# Nanobody mutations against a cupin type-2 domain-containing protein from *Gluconobacter wancherniae*

Target, the cupin type-2 domain-containing protein: MRALFVSIVALSAPALAHAQHLDASKVSVIHPKSGVDMQELLGQGAALNSARQSIARFSIAPGTEYPESYNRASEEIFIVIAGRGTVWLDGKAQSLNTGDLVKIAPGVRHKVRADANVALSFYAISAPPFRPDDYVQTH

Starting binder, a nanobody numbered sequentially along its chain: EVQLVESGGGLVQPGGSLRLSCAASGGKSGGIYTGWFRQAPGKEREFVAAIRTAGGTMAYADSVKGRFTISADNSKNTAYLQMNSLKPEDTAVYYCAKYGPYMWRDWGQGTLVTVSS

Predicted structure:
Amino acid sequence: MRALFVSIVALSAPALAHAQHLDASKVSVIHPKSGVDMQELLGQGAALNSARQSIARFSIAPGTEYPESYNRASEEIFIVIAGRGTVWLDGKAQSLNTGDLVKIAPGVRHKVRADANVALSFYAISAPPFRPDDYVQTH
Amino acid sequence: EVQLVESGGGLVQPGGSLRLSCAASGGKSGGIYTGWFRQAPGKEREFVAAIRTAGGTMAYADSVKGRFTISADNSKNTAYLQMNSLKPEDTAVYYCAKYGPYMWRDWGQGTLVTVSS
């Protein structure tokens, strides 16, 4: 009796490594804190896989503050897509309006708050991509 | 609400090994990573290692690369930190946490690792 050996190569599901288009309405919403919604859109292991940058979409409920942090190596950009709020850059407040951009250099401490009566939505872009060892939560 | 419990700490000689466990219970996690941090007396809590829930991508602090290995068993909701070639500077309380991309949270109580002759 001859045994038939069948080699089964376990293929990991493609992690969307080659996707070029994303319907963001189908991306799972994560809740990093009460009053903060986030979607990971682009980056290493994200829906649009990229080794060059990360993109997340944030929605911050009225009056809610996103806690202070900095990146060791990545430059971060906010692009305000809806609403109003305030960003602090090394403690200096700047008003945020729809259409505004914020450039955040490595090591610059930043936090953001939506206005008391209107939500704030923005894209957060990082280059190089987000990495857990690059992110420093200061509180 | 997710609760995380660290275990596996203890006293070990330099060059020795320990395996830490981070068991998750209660509620559904919203985190993308499970991570390990450590805090030595008088020092800030520092990043050690993290593993991404989907796909298993791993990151390590430079000080532990090649000595520590992070892994996960999703069927047990548990992450592990295998620590080899331990040094006195690895002495710390080790914490695990869940992470979405801009916030570490759901911290446990920690487990003490002491590396001493």

Every structure and every verdict on binding below was computed; none was measured.

## Y33M

The first candidate replaced Tyr33, in the binder's first binding loop (CDR1), with methionine. The starting design had no trustworthy modelled pose, so the target residues touched by Tyr33 could not be named. The mutation exchanged an aromatic ring bearing a hydroxyl for a flexible, nonpolar chain.

Introduced into the starting design, Y33M was predicted to produce a loss in binding to the target. The starting design remained the current lead. Met33 had no reliable placement either, so the contacts did not explain the result; losing the aromatic ring is one possible reason.

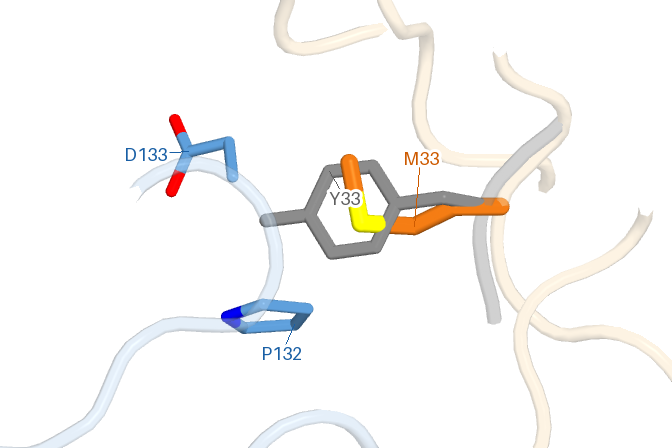
Close-up of Y33M, with the old side chain in gray, the new one in orange and the target's Pro132 and Asp133 in blue; the old binder is laid onto the new pose. Throughout, dashed lines are the polar contacts of just the one model drawn; only those that persist from model to model count as bonds in the text.

## W104M

This candidate changed Trp104, in the long third loop (CDR3), to methionine. The contacts of Trp104 were again uncertain. Both side chains are largely nonpolar, but methionine is smaller and has no ring.

Where W104M was made, this binder's computed affinity was preserved, with no clear difference from the current lead, which stayed in place. Met104 was not placed with confidence. Its retained nonpolar character may have been enough, though no contact could confirm that.

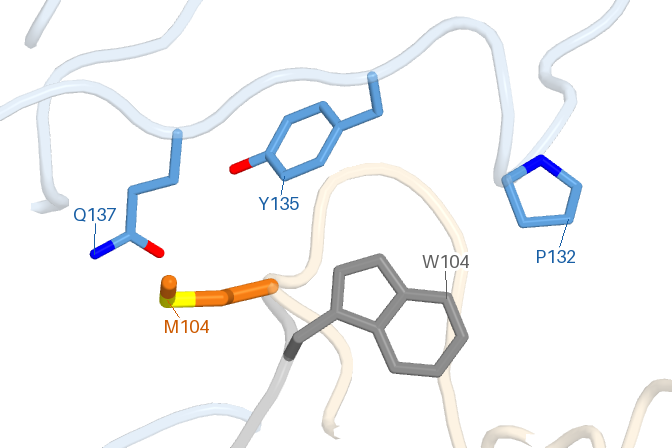
Close-up of W104M, with the target's Pro132, Tyr135 and Gln137.

## I32V and Y33I

Two neighboring CDR1 residues changed together: Ile32 became the slightly shorter valine, and Tyr33 became isoleucine, which is nonpolar but not aromatic. Neither original residue had contacts that could be stated reliably.

Together, I32V and Y33I appeared to impair predicted binding to the target, and the current lead was kept. The new side chains also lacked a dependable pose. Loss of the Tyr33 ring may have contributed, but the pair did not show which mutation mattered.

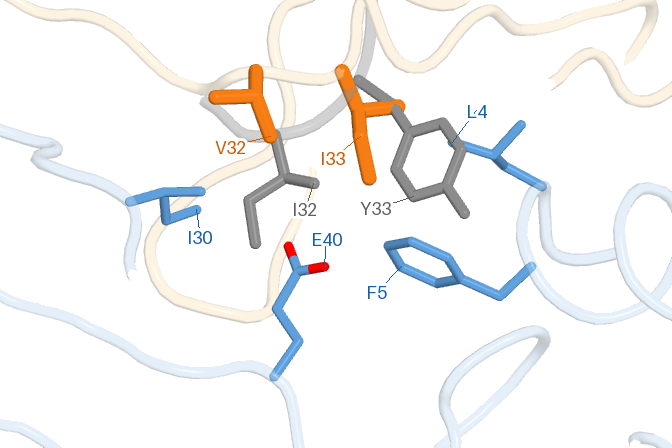
Close-up of Y33I and I32V, with the target's Leu4, Phe5, Ile30 and Glu40; the old binder is laid onto the new pose.

## P101Q

Pro101, in CDR3, was replaced by glutamine. Its contacts were still unknown. Proline is nonpolar and restricts the backbone, whereas glutamine is polar and flexible.

Introduced into the current lead, P101Q was predicted to produce a loss in binding to the target, so Pro101 was retained. Without a confident pose for Gln101, the contacts offered no explanation. Greater loop flexibility is a plausible one.

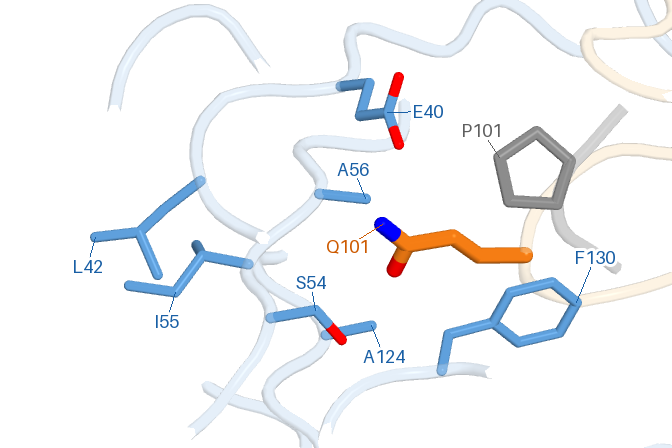
Close-up of P101Q, with the target's Glu40, Leu42, Ser54, Ile55, Ala56, Ala124 and Phe130.

## Y99F and W104I

This candidate made two CDR3 mutations. Y99F removed a hydroxyl but kept the aromatic ring, while W104I replaced a large aromatic side chain with a smaller, branched nonpolar one. The old contacts of both residues remained uncertain.

Where Y99F and W104I were made, this binder's computed affinity climbed. The pair was carried forward as the new current lead. Phe99 now lay against the target's Pro132, and Ile104 made marginal contact with Gln137. A nonpolar ring against proline is a favorable match that may have helped, but the gain could not be assigned to either mutation alone.

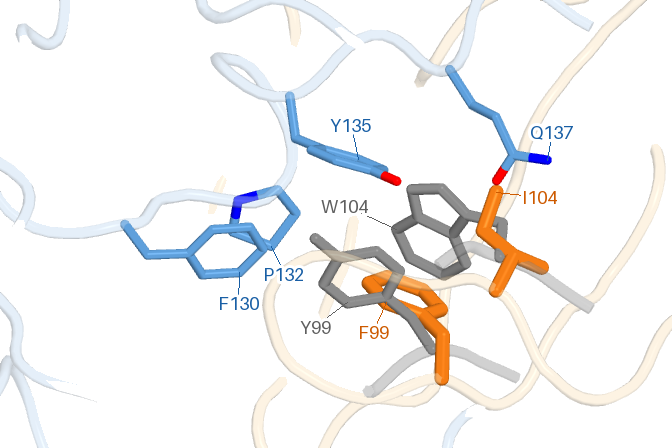
Close-up of W104I and Y99F, with the target's Phe130, Pro132, Tyr135 and Gln137.

## R105F

Next to Ile104, Arg105 had no lasting contact with the target in the current lead. R105F replaced its long, positively charged side chain with a nonpolar aromatic one.

R105F appeared to improve predicted binding to the target by a large margin, and it was carried forward. Phe105 settled against Ile30 and Pro32 of the target, while the binder's Met103 gained contacts with Lys33, Val36 and Pro67. The likely reason is that an uncharged ring suited this largely nonpolar patch better than arginine did.

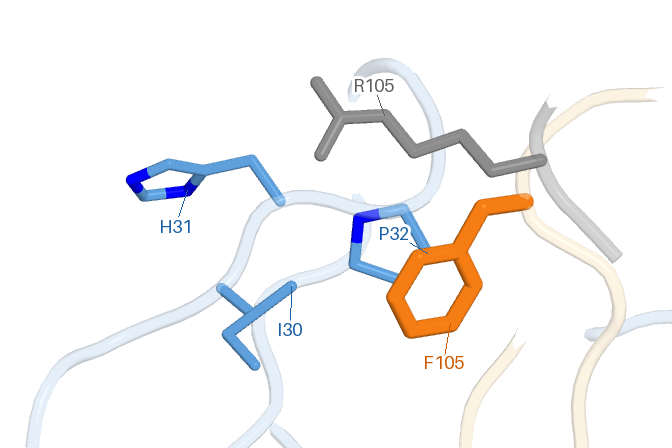
Close-up of R105F, with the target's Ile30, His31 and Pro32.

## R52W

Arg52, in the second binding loop (CDR2), formed a salt bridge with the target's Glu40. Its side chain also hydrogen-bonded to the backbone of Gly45 and lay against that glycine. R52W exchanged this positive charge for a bulky, neutral aromatic group.

Introduced into the current lead, R52W was predicted to produce a large loss in binding to the target, and Arg52 was kept. Trp52 had no confident placement. The probable cause was loss of the charge pairing with Glu40, which tryptophan cannot replace.

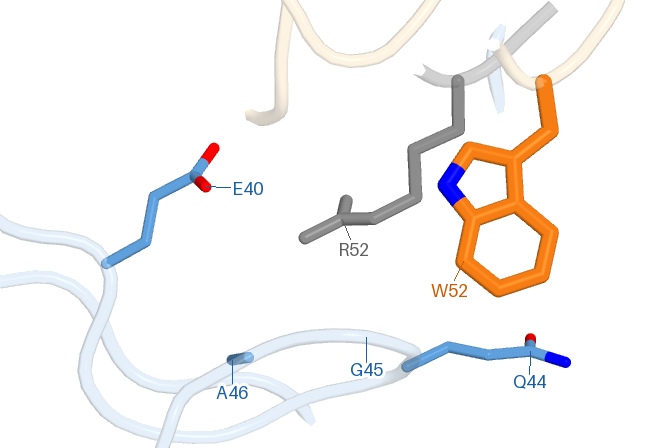
Close-up of R52W, with the target's Glu40, Gln44, Gly45 and Ala46.

## P101N and Y102M

This candidate changed two adjacent CDR3 residues. Pro101 touched the target's Glu40 and Phe130. Tyr102 packed among Ala56, Phe58, Glu76, Ala124, Ser126 and Phe130, hydrogen-bonded with Ser126, and made backbone hydrogen bonds to Tyr66 and Tyr135.

Where P101N and Y102M were made, this binder's computed affinity slipped sharply, and the current lead stood. Asn101 kept contact with Glu40, and its side chain hydrogen-bonded to the backbone of Leu42 and Ile55. Met102 still packed in the same region, reaching Ser54 and Ile125 as well, but the Tyr102 hydrogen bonds were gone. The binder also shifted: Arg52 lost its hydrogen bond and packing at Gly45, and Tyr33 lost Phe130. That wider disturbance probably outweighed the new bonds; the separate effects of the mutations remained unresolved.

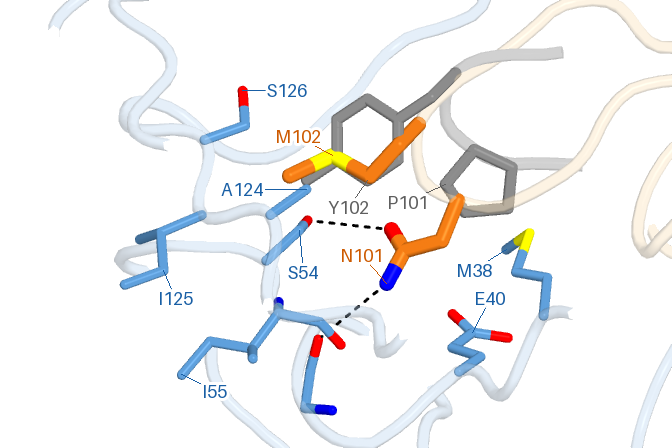
Close-up of Y102M and P101N, with the target's Met38, Glu40, Leu42, Ser54, Ile55, Ala124, Ile125 and Ser126.

## Y102M and F105L

Here Y102M was paired with F105L. Tyr102 had the packing and hydrogen bonds just described, and Phe105 rested on the target's Ile30 and Pro32. Both replacements were nonpolar but lacked a ring.

Together, Y102M and F105L appeared to have no effect on predicted binding to the target, and neither was carried forward. Met102 touched Ser54, Glu76, Ala124 and Ser126, while Leu105 kept only Pro32. Met103 gave up Lys33 and Pro67 but gained Phe58; Phe99 gained Phe130; and the backbone hydrogen bond of Ile104 moved from Gln137 to Tyr66. These gains may have offset the losses.

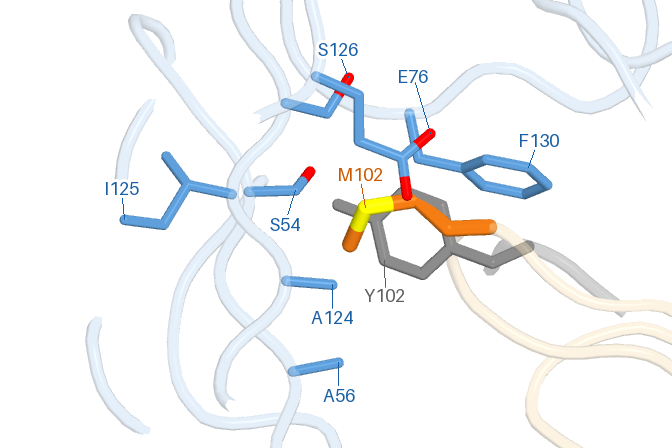
Close-up of Y102M, with the target's Ser54, Ala56, Glu76, Ala124, Ile125, Ser126 and Phe130.

## Y33G and F99W

Tyr33 touched the target's Phe130 and Pro132, and Phe99 also lay on Pro132. This candidate removed the side chain at position 33 with glycine and enlarged the ring at position 99 with tryptophan.

Introduced into the current lead, Y33G and F99W were predicted to produce no net change in binding to the target. The lead was unchanged. Gly33 made no lasting contact, while Trp99 covered both Phe130 and Pro132. Contacts from Ile32 to Glu40, Ala59 to Pro132 and Pro101 to Phe130 disappeared, and Met103 gained Met38. The larger ring may have compensated for the missing tyrosine, though the mutations were not tested separately.

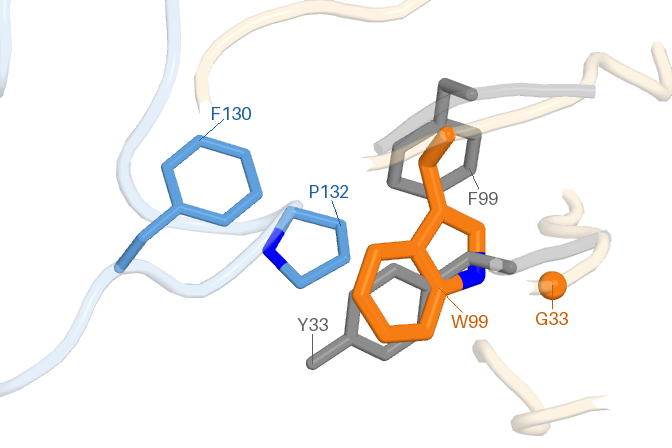
Close-up of F99W and Y33G, with the target's Phe130 and Pro132.

## P101N

This candidate made P101N alone. In the current lead, Pro101 packed against the target's Glu40 and Phe130.

Where P101N was made, this binder's computed affinity slipped, and proline was retained. Asn101 still touched Phe130 but exchanged Glu40 for Met38. Contact was therefore not simply lost; a polar, more flexible residue was probably less suited than proline to this spot beside Phe130 and Met38.

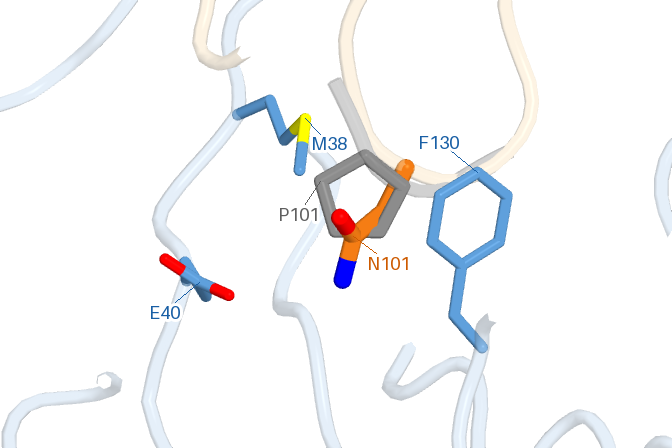
Close-up of P101N, with the target's Met38, Glu40 and Phe130.

## A59Y

Ala59, at the end of CDR2, touched the target's Pro132 with its very small side chain. A59Y put a large aromatic residue there.

A59Y appeared to improve predicted binding to the target, and it was carried forward into a new current lead. Tyr59 kept Pro132 and added Arg131. The likely reason is the greater contact surface offered by the larger side chain.

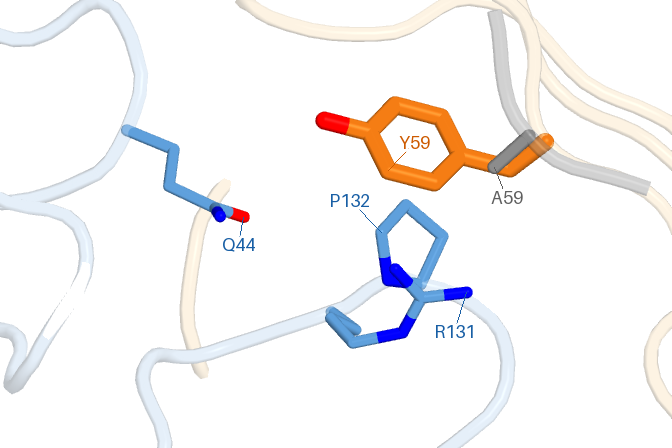
Close-up of A59Y, with the target's Gln44, Arg131 and Pro132.

## G30S and R52W

Gly30, in CDR1, only grazed the target's Ile30, whereas Arg52 held Glu40 through a salt bridge and engaged Gly45. G30S added a small polar side chain; R52W removed the positive charge.

Introduced into the current lead, G30S and R52W were predicted to produce a large loss in binding to the target, and neither was kept. Ser30 made slight contact with Ile30, His31 and Pro32. Trp52 still packed on Gly45 but had lost the salt bridge and hydrogen bond. Since R52W alone had also brought a large predicted loss, the missing charge was the likelier cause.

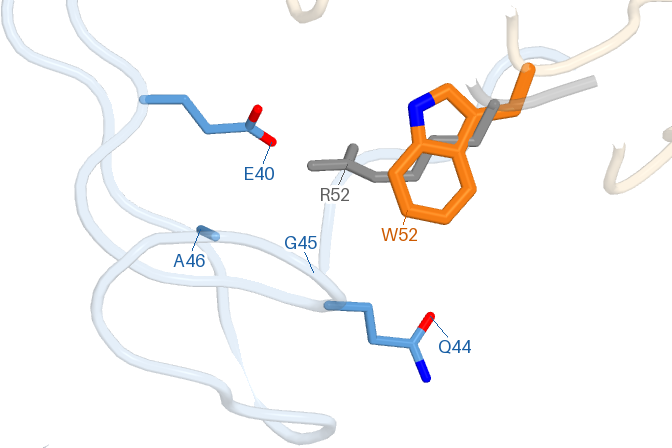
Close-up of R52W, with the target's Glu40, Gln44, Gly45 and Ala46.

## P101R and I104N

Pro101 packed on the target's Glu40 and Phe130. Ile104 lay against Tyr135 and Gln137, with a backbone hydrogen bond to Gln137. The candidate placed a charged arginine at 101 and a polar asparagine at 104.

Where P101R and I104N were made, this binder's computed affinity slipped by a large margin, leaving the current lead in place. Arg101 touched Ala56 and Phe130, but Asn104 barely reached Gln137. The pose shifted: Arg52 no longer packed on Gly45, and Tyr102 lost Ala56 and its backbone bond to Tyr66 while gaining a hydrogen bond with Glu76. Replacing two nonpolar residues with polar ones probably weakened the packing, but their contributions could not be separated.

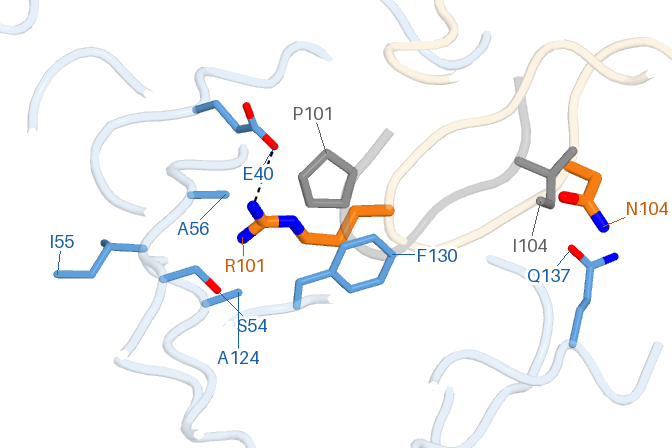
Close-up of P101R and I104N, with the target's Glu40, Ser54, Ile55, Ala56, Ala124, Phe130 and Gln137.

## G30S

This candidate made G30S alone. Gly30 had only a marginal contact with the target's Ile30.

G30S appeared to have no effect on predicted binding to the target, and glycine stayed in the lead. Ser30 made the same slight contact. The added hydroxyl probably mattered little because this position hardly engaged the target.

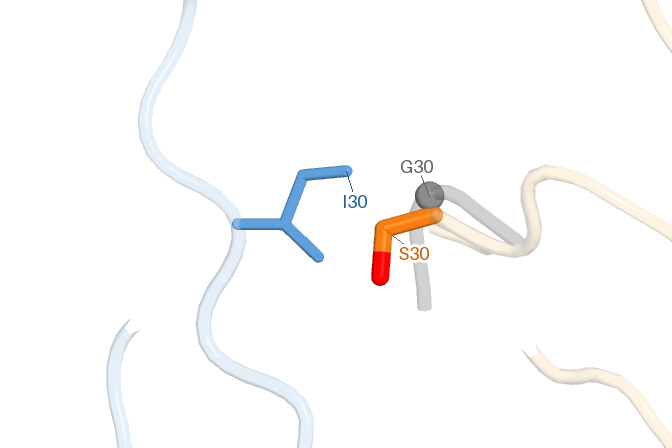
Close-up of G30S, with the target's Ile30.

## Y102M

Finally, Y102M was made alone. Tyr102 packed on the target's Ala56, Phe58, Glu76, Ala124, Ser126 and Phe130, with a hydrogen bond to Ser126 and backbone hydrogen bonds to Tyr66 and Tyr135.

Introduced into the current lead, Y102M was predicted to produce no net change in binding to the target, so tyrosine remained. Met102 kept both backbone hydrogen bonds and much of the packing, adding Ser54 and Ile125. It lost the Ser126 hydrogen bond, Ala56 and Phe130, while Phe99 gained Phe130 and Met103 gained Phe58. Preserved nonpolar contact probably balanced what was lost.

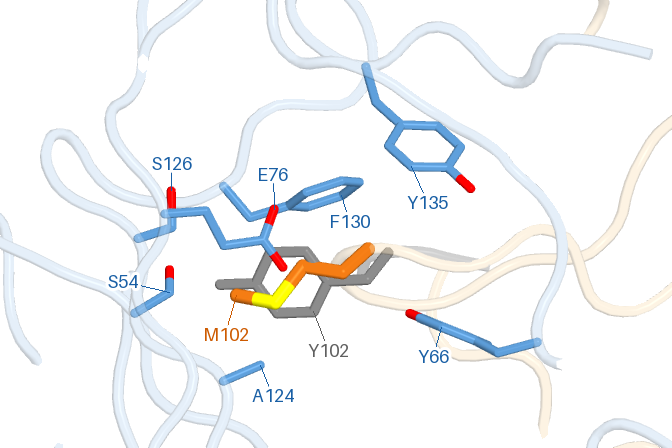
Close-up of Y102M, with the target's Ser54, Tyr66, Glu76, Ala124, Ser126, Phe130 and Tyr135.

## The final design

The overall best was the lead carrying Y99F, W104I, R105F and A59Y. It was predicted to bind far better than the starting design, with moderate confidence in its modelled interface.

Final binder: EVQLVESGGGLVQPGGSLRLSCAASGGKSGGIYTGWFRQAPGKEREFVAAIRTAGGTMYYADSVKGRFTISADNSKNTAYLQMNSLKPEDTAVYYCAKFGPYMIFDWGQGTLVTVSS

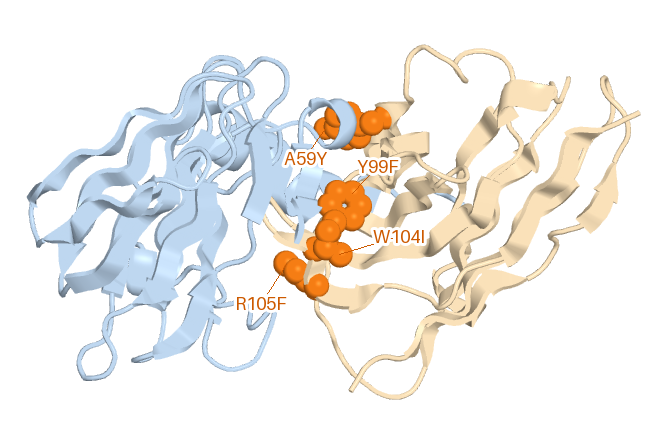
The whole final complex, with the target in pale blue, the binder in pale orange and the side chains that differ from the start shown as orange spheres.

## What this target wants from a binder

The predictions favored a positive charge at position 52, where arginine paired with the target's Glu40 and held Gly45. Tryptophan there brought a large predicted loss both alone and alongside G30S, so this charge should be preserved.

They also favored nonpolar CDR3 residues. Phenylalanine at 105 suited Ile30 and Pro32 far better than arginine; leucine may serve, but it was tried only with Y102M. Proline was the best choice tested at 101, where glutamine and asparagine each lowered predicted binding alone. Isoleucine at 104 packed on Tyr135 and Gln137, but its benefit was never separated from that of Y99F, nor the harm of asparagine there from that of P101R.

Around Pro132, aromatic side chains were favored: tyrosine at 59 improved on alanine, and phenylalanine at 99 belonged to a successful pair. Tyrosine at 33 looked useful, since methionine was worse, but glycine was tolerated when tryptophan occupied 99. Position 102 accepted tyrosine or methionine within its mixed pocket, while position 30 had little influence. The main things to avoid were losing the charge at 52 and placing polar residues at 101.